Mutations in an antibody Fv directed at the IlvA ACT-like domain

The target is the ACT-like domain of the biosynthetic L-threonine dehydratase IlvA from Mycobacterium tuberculosis.

Target sequence: HYFLVDFPQEPGALRRFLDDVLGPNDDITLFEYVKRNNRETGEALVGIELGSAADLDGLLARMRATDIHVEALEP

Starting Fv, numbered sequentially along each chain: VH: QVQLVQSGAEVKKPGSSVKVSCKASGGIFSLLVISWVRQAPGQGLEYLGEVIVIVNVINYNKKFKGRVTITADKSTSTAYMELSSLRSEDTAVYYCAREGLGGIVYGDSGFYWGQGTMVTVSS VL: DVVMTQSPLSLPVTLGQPASISCRSSQSLLDSLGRNFLNWFQQRPGQSPRRLIYKASNRASGVPDRFSGSGSGTDFTLKISRVEAEDVGVYYCMQSLTDIHTFGQGTKLEIK

In silico complex, binder last:
């Protein structure tokens, strides 16, 4: 599964997002900051591999509970 | 149980470099944030930086002006901290410490410390 | 830099009596979800530090319930309800809100 994550420009945002969202069997398969015009950060492409398909609803719920904007990408 | 075992004490000359290793066991290494903290004799704790292993993102304390290099090797579950251009003021015990990611699911991630590595810089 | 200031820096306490250590930060340690990113560590003589309290008021696993943390935003307190001989050591607060964490100066607790 792939997501666009729009990090606020504040210290510690990445660490807090990962800590709040990752479940016990989740793995990051892709992590790339998306460059925009004259900005280097703020948005990242994140690939997450789940331990099982049953974990998806939990993952999405944890993402929605953050105040960070997350957009799931179609395969 | 998660354990952190650091490399042994080192005596170094000014101007040289030191590389301290920190081997993690008893957990999922990719889910760790490995931090490096030092303590000069009789002094307090000073944060050097961290690696967020799963994304390989490294944050450095700018006080050290690029003298600190932090890396992680997933294949050996080992993190490294290298301090270059050593000065006598760098004499300290160097600690690695770890926190786990996924705290909402795992509960308390813990904050556990290695045993420390004494680095002595003298002529 | 987030500056962490502890008081007192030296704390002699009679065995069995309470102890209280203050920690103040130069900026709020609250995140947007209202969590305080403030930790307390204990370092016994000759040992590595260990975490006592995380997120201002939660005891870490294995920490006796005589240790408690309180406070929010910029002002935090660690309390020991009844000091025991094994509590001798140096206590540090640490903020973990920012990428680069910062520690207070330490408070040396001694039995008088």
């Amino acid at each position: 599964h792939y997501f666009l994550v729009d990090f606020p420009q504040e210290p510690g945002a990445l660490r807090r997002f990962l800590d709040d969202v990752l479940g016990p069997n989740d793995d990051i398969t892709l992590f790339e900051y998306v460059k925009r015009n004259n900005r280097e950060t703020g948005e990242a492409l994140v690939g997450i591999e789940l331990g099982s398909a049953a974990d998806l609803d939990g993952l999405l719920a944890r993402m929605r509970a953050t105040d960070i904007h997350v957009e799931a990408l179609e395969p | 149980q998660v354990q952190l075992v650091q490399s042994g004490a080192e005596v170094k000359k000014p101007g040289s470099s030191v590389k301290v290793s920190c081997k993690a066991s008893g957990g999922i290494f990719s889910l760790l944030v490995i931090s490096w903290v030092r303590q000069a004799p009789g002094q307090g704790l000073e944060y050097l930086g961290e690696v967020i292993v799963i994304v390989n993102v490294i944050n450095y304390n700018k006080k050290f002006k690029g003298r600190v290099t932090i890396t992680a090797d997933k294949s050996t579950s080992t993190a490294y901290m290298e301090l270059s251009s050593l000065r006598s003021e760098d004499t300290a015990v160097y600690y690695c410490a770890r926190e786990g990611l996924g705290g909402i699911v795992y509960g308390d991630s813990g904050f556990y410390w290695g045993q420390g590595t004494m680095v002595t810089v003298s002529s | 830099d987030v500056v962490m200031t502890q008081s007192p820096l030296s704390l002699p306490v009679t065995l069995g009596q309470p102890a209280s250590i203050s920690c103040r930060s130069s900026q709020s340690l609250l995140d947007s979800l209202g969590r305080n990113f403030l930790n307390w560590f204990q370092q016994r003589p000759g040992q590595s530090p260990r975490r006592l309290i995380y997120k201002a008021s939660n005891r870490a696993s294995g920490v006796p319930d005589r240790f408690s943390g309180s406070g929010s935003g910029t002002d935090f307190t660690l309390k020991i309800s009844r000091v025991e001989a094994e509590d001798v050591g140096v206590y540090y607060c640490m903020q973990s809100l920012t990428d680069i964490h910062t520690f207070g100066q330490g408070t040396k607790l001694e039995i008088k």

All structures and binding outcomes here are computational predictions, and none has been measured.

Round 1 pairs heavy Leu31→Lys with heavy Val105→Phe. In CDR-H1, Leu31 only grazes target Leu22, Pro24 and Asp26; in CDR-H3, Val105 rests against target Gly23, Pro24 and Arg62. Compared with the starting design, the mutant shows a gain in predicted affinity, and both mutations are kept. Lys31 hydrogen-bonds to the backbone of target Pro24 and Asp26, while Phe105 lies against Arg62. A long side chain ending in an amine plausibly suits the loop's carbonyls, but this round cannot apportion the credit.

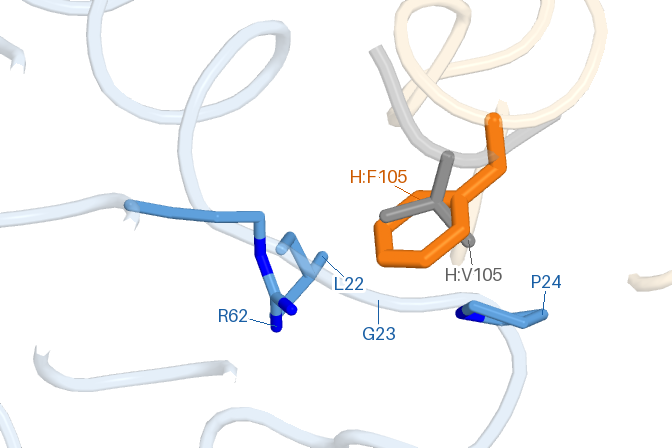
Heavy Val105→Phe, with the old side chain in gray, the new one in orange, and target Leu22, Gly23, Pro24 and Arg62 in blue. These views use one predicted model apiece and draw its polar contacts as dashes; the description keeps to bonds found in a majority of the models.

Round 2 combines heavy Val57→Ile (CDR-H2), heavy Phe105→Tyr and light Leu97→Tyr (CDR-L3). Val57 touches target Leu14 and Phe31, Phe105 meets target Arg62, and the Leu97 backbone hydrogen-bonds to target Arg16. Following these mutations, the complex is predicted to be less stable, and they are dropped. Both tyrosines add contacts, but Ile57 trades target Phe31 for Tyr33, and heavy Ile52 and Val55 lose some packing. The larger residue may unsettle the hydrophobic fit of CDR-H2.

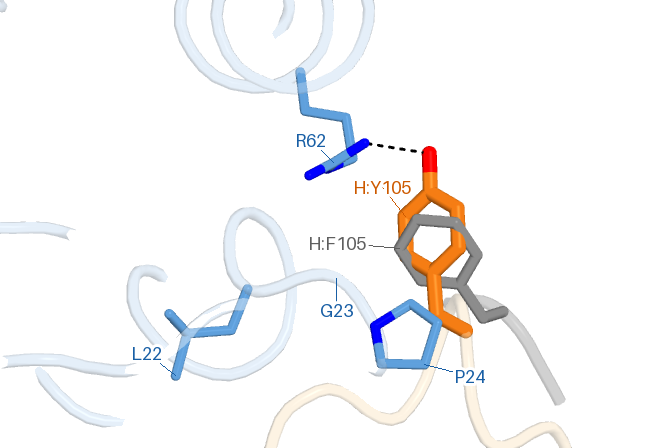
Heavy Phe105→Tyr beside target Gly23, Pro24 and Arg62.

Round 3 tests heavy Val55→Ile and Gly100→Asp. Val55 sits against target Leu18, Ile28 and Phe31, while Gly100 in CDR-H3 skims target Arg15 and Asp19. The pair is worth a look because it leaves predicted binding about the same, and it is not retained. Ile55 also reaches target Leu14, but heavy Ile52 loses that contact and heavy Val57 leaves target Phe31. Packing thus seems merely redistributed.

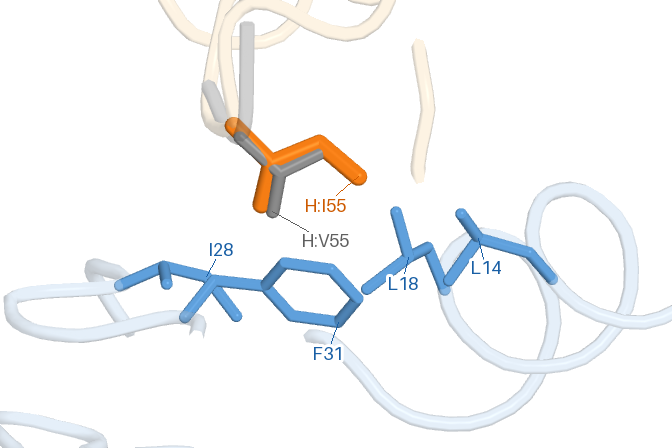
Heavy Val55→Ile among target Leu14, Leu18, Ile28 and Phe31.

Round 4 introduces heavy Ile104→Arg with light Leu97→Asn and Asp99→Met. Ile104 brushes target Asp19, Asp20 and Arg62, Leu97 bonds to target Arg16, and Asp99 touches target Pro11 and hydrogen-bonds to the Gly12 backbone. There is reason to expect weaker binding, so the set is discarded. Arg104 forms salt bridges with both target aspartates, but Met99 loses the Gly12 bond, and light Ser32 and Phe37 also lose contacts. These light-chain losses may outweigh the new charge pairing.

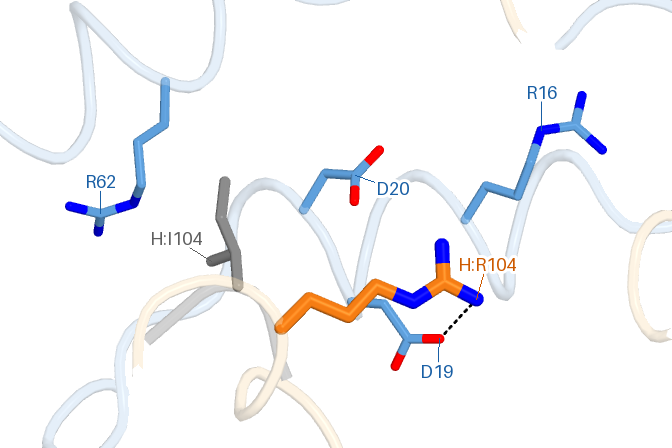
Heavy Ile104→Arg near target Arg16, Asp19, Asp20 and Arg62.

Round 5 makes heavy Leu101→Arg and Tyr106→Arg in CDR-H3. Leu101 lies against target Arg15 and Leu18, and Tyr106 against target Pro24. Relative to the best design so far, this binder shows a loss of predicted affinity and is set aside. Arg106 hydrogen-bonds to the backbone of target Asp19, Leu22 and Gly23, while Arg101 shifts to target Leu22. One likely cost is replacing hydrophobic packing with a positive charge near target Arg15.

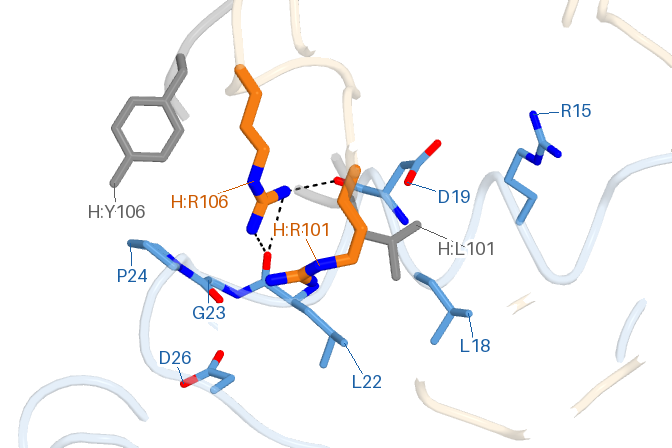
Heavy Leu101→Arg and Tyr106→Arg with target Arg15, Leu18, Asp19, Leu22, Gly23 and Pro24.

Round 6 tests heavy Glu99→Leu alone, at a CDR-H3 residue that forms a salt bridge with target Arg15. Following this mutation, the modelled complex is probably less stable, and glutamate stays. Leucine still touches Arg15 but cannot balance its charge, which suggests that this arginine prefers an acidic partner.

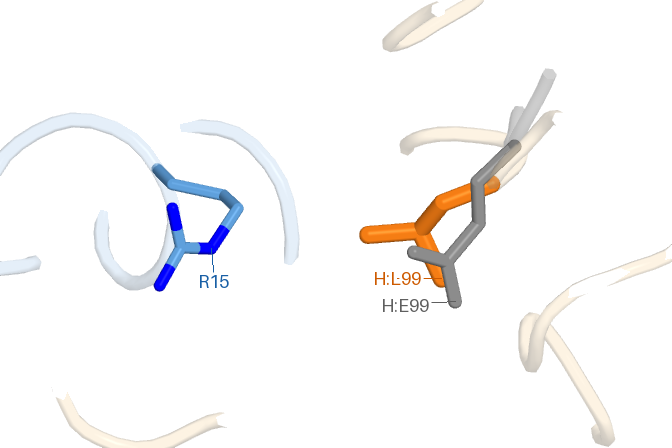
Heavy Glu99→Leu next to target Arg15.

Round 7 combines heavy Val33→Thr and Ile104→Pro. Val33 in CDR-H1 contacts target Arg15, and Ile104 lies loosely by target Asp19, Asp20 and Arg62. The combination is notable for impairing predicted binding, and it is dropped. Thr33 still meets Arg15 and Pro104 remains peripheral, so the contacts do not explain the loss.

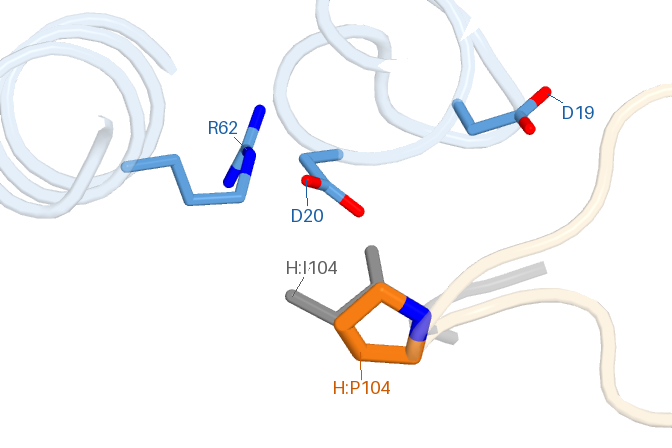
Heavy Ile104→Pro near target Asp19, Asp20 and Arg62.

Round 8 brings together heavy Val55→Ile, heavy Gly103→Ser and light Leu97→Tyr. Val55 contacts target Leu18, Ile28 and Phe31, Gly103 grazes target Asp19, and Leu97 bonds to target Arg16. The expectation, with some doubt, is weaker binding, and none is kept. Ser103 hydrogen-bonds to Asp19, Tyr97 bonds to target Glu10, and Ile55 adds target Leu14. However, heavy Val57 leaves target Phe31 and light Asp99 loses its bond to target Gly12, which may more than offset these gains.

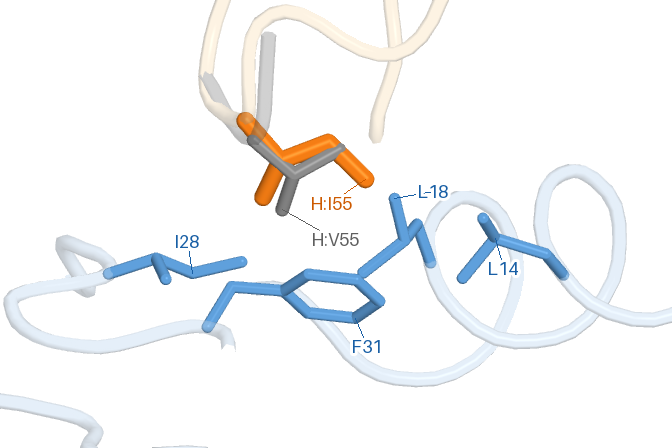
Heavy Val55→Ile facing target Leu14, Leu18, Ile28 and Phe31.

Round 9 tries heavy Ile104→Lys and Phe105→Tyr. Ile104 scarcely reaches target Asp19, Asp20 and Arg62, whereas Phe105 leans on Arg62. Compared with the best design so far, predicted affinity is essentially unchanged, and the pair is not adopted. Lys104 touches Asp20 without a salt bridge, and Tyr105 keeps the Arg62 contact. Neither the charge nor the hydroxyl appears to add much.

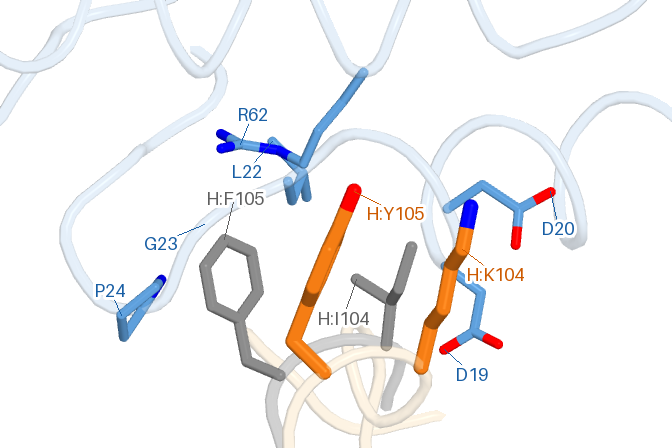
Heavy Phe105→Tyr and Ile104→Lys with target Asp19, Asp20, Pro24 and Arg62.

Round 10 joins heavy Val57→Met to light Phe37→Glu (CDR-L1) and Leu97→Gln. Val57 touches target Leu14 and Phe31, while Phe37 and Leu97 both engage target Arg16. After these mutations, the computed complex is less stable, and they are discarded. Both light-chain positions release Arg16. Met57 turns from target Phe31 to Tyr33 and its neighbours lose packing, as happened with isoleucine. Either disruption could account for the result.

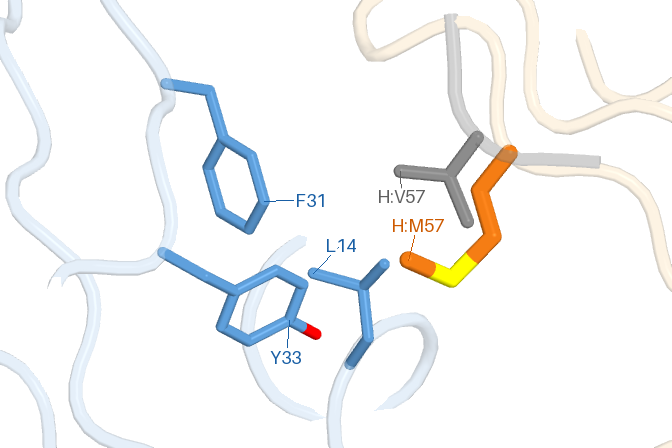
Heavy Val57→Met beside target Leu14, Phe31 and Tyr33.

Round 11 tests heavy Gly103→Ser, heavy Phe105→Val and light Leu97→Phe. The existing residues respectively skim target Asp19, rest on Arg62 and bond to Arg16. The set is of interest because it probably impairs predicted binding, and it is not kept. Ser103 hydrogen-bonds to Asp19, Phe97 lies against target Glu10 and Arg16, and Val105 still touches Arg62. Losing the ring at heavy 105 may matter, though no mutation is isolated.

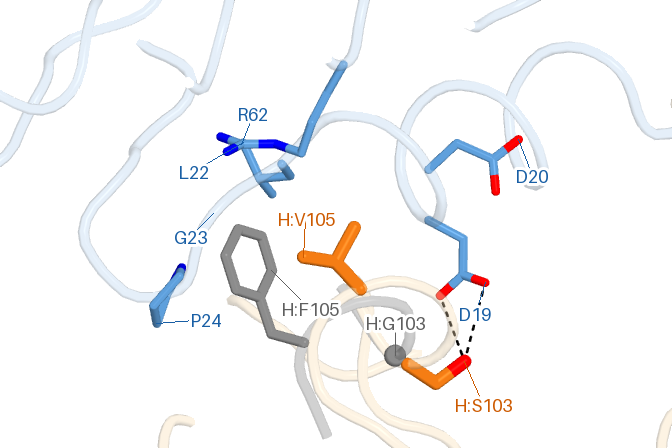
Heavy Phe105→Val and Gly103→Ser with target Asp19, Gly23, Pro24 and Arg62.

Round 12 makes only heavy Gly100→Leu, where glycine has marginal contact with target Arg15 and Asp19. There is reason to expect slightly stronger binding, and the mutation joins the best design so far. Leu100 itself hardly meets Asp19, but heavy Gly103 gains a backbone hydrogen bond to it, and heavy Lys31 settles against target Leu22. The benefit may be indirect, since replacing a flexible glycine can steady a loop.

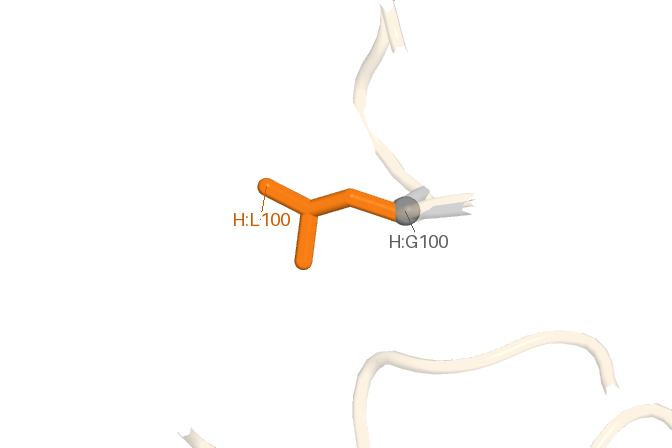
Heavy Gly100→Leu, with no target residue close enough to be drawn.

Round 13 tests the reversion heavy Lys31→Leu. The lysine now touches target Leu22 and hydrogen-bonds to the backbone of target Gly23, Pro24 and Asp26. Against the best design so far, the revertant shows a loss of predicted affinity, so lysine stays. Leucine makes no lasting target contact. This single mutation isolates the value of Lys31, which most likely comes from its bonds to the loop.

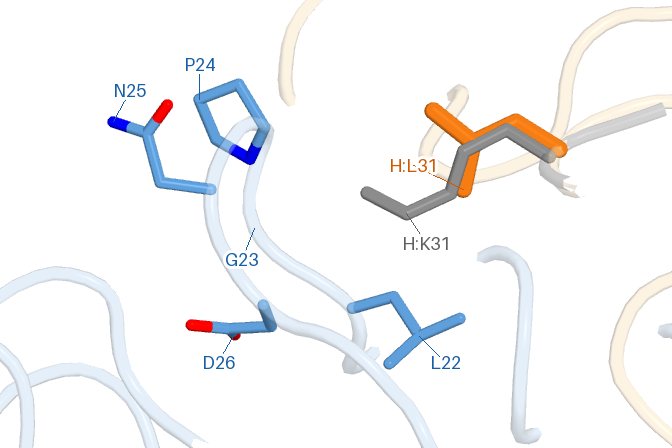
Heavy Lys31→Leu beside target Leu22 through Asp26.

Round 14 combines heavy Ile28→Thr, heavy Gly103→Ser and light Leu97→Phe. Heavy Ile28 in CDR-H1 has no persistent target contact, while the Gly103 and Leu97 backbones bond to target Asp19 and Arg16, respectively. Following these mutations, the complex is predicted to be about equally stable, and none is retained. Thr28 remains unengaged, Ser103 simply preserves the backbone bond, and Phe97 adds packing against Arg16 to no evident benefit. This hints that heavy Phe105→Val was the liability in round 11, although the backgrounds differ.

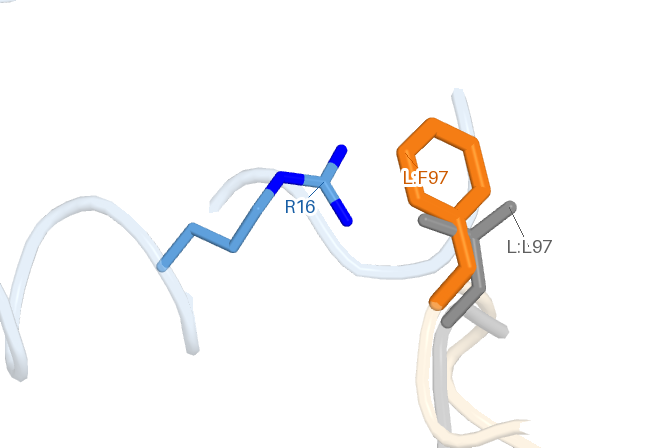
Light Leu97→Phe next to target Arg16.

Round 15 introduces heavy Leu100→Val, heavy Gly103→Ser and light His101→Phe. Leu100 grazes target Asp19, Gly103 bonds to its backbone, and His101 in CDR-L3 has no stable target contact. The set merits attention because it improves predicted binding, and all three mutations are kept. Val100 stays peripheral, Ser103 engages Asp19 through both backbone and hydroxyl, and light Phe101 lies against target Arg15. Heavy Val33 loses its contact with Arg15 and heavy Glu99 its salt bridge, but heavy Glu50 pairs with that arginine in this design. Aromatic rings suit arginine's flat, charged end, and earlier sets containing Ser103 brought no gain, so Phe101 is a plausible contributor, though its effect is not isolated.

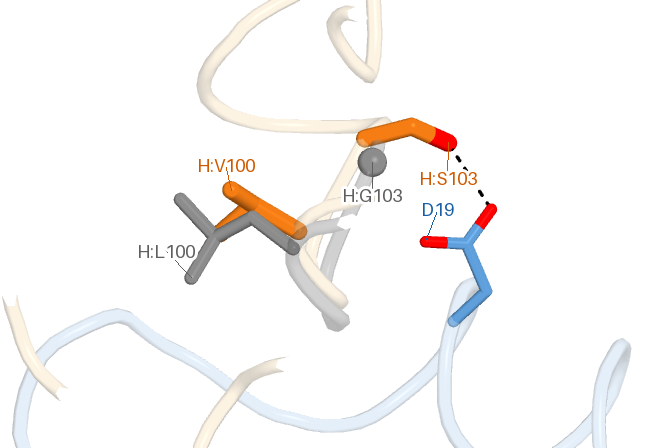
Heavy Gly103→Ser and Leu100→Val with target Asp19.

The round 15 design is the best overall. It carries heavy Leu31→Lys, Gly100→Val, Gly103→Ser and Val105→Phe, plus light His101→Phe. It is predicted to bind far better than the starting design, with moderate confidence in the modelled interface.

Final Fv: VH: QVQLVQSGAEVKKPGSSVKVSCKASGGIFSKLVISWVRQAPGQGLEYLGEVIVIVNVINYNKKFKGRVTITADKSTSTAYMELSSLRSEDTAVYYCAREVLGSIFYGDSGFYWGQGTMVTVSS VL: DVVMTQSPLSLPVTLGQPASISCRSSQSLLDSLGRNFLNWFQQRPGQSPRRLIYKASNRASGVPDRFSGSGSGTDFTLKISRVEAEDVGVYYCMQSLTDIFTFGQGTKLEIK

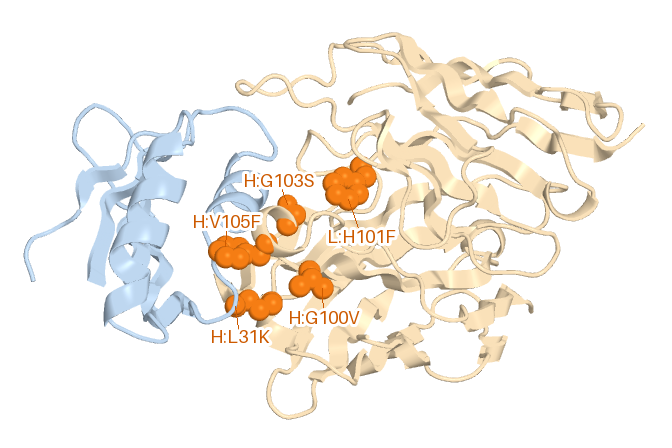
The whole final complex, with the target in pale blue, the binder in pale orange and the side chains that differ from the start as orange spheres.

The predictions most clearly favor lysine at heavy 31, donating hydrogen bonds to the backbone of target Gly23, Pro24 and Asp26. Single mutations also support a slight preference for an aliphatic residue over glycine at heavy 100 and, less certainly, keeping glutamate at heavy 99. The remaining preferences are inferred from combined mutations and the final contacts. Aliphatic residues at heavy 52, 54, 55, 57 and 101 cover target Leu14, Leu18, Leu22, Ile28 and Phe31. Target Arg15 is met by an acid at heavy 50 and a ring at light 101, target Asp19 by the heavy Gly102 backbone and Ser103, and target Arg62 by a ring at heavy 105. Light Phe37 and the Leu97 backbone hold target Arg16, light Arg35 pairs with target Asp20, and light Asp99 bonds to target Gly12.

The predictions disfavor combinations that enlarge heavy 57, put arginines at heavy 101 and 106, pair threonine at heavy 33 with proline at heavy 104, or remove light Phe37 or Asp99. Sets with a positive charge at heavy 104 or a ring at light 97 bring no predicted gain, even though those side chains add contacts.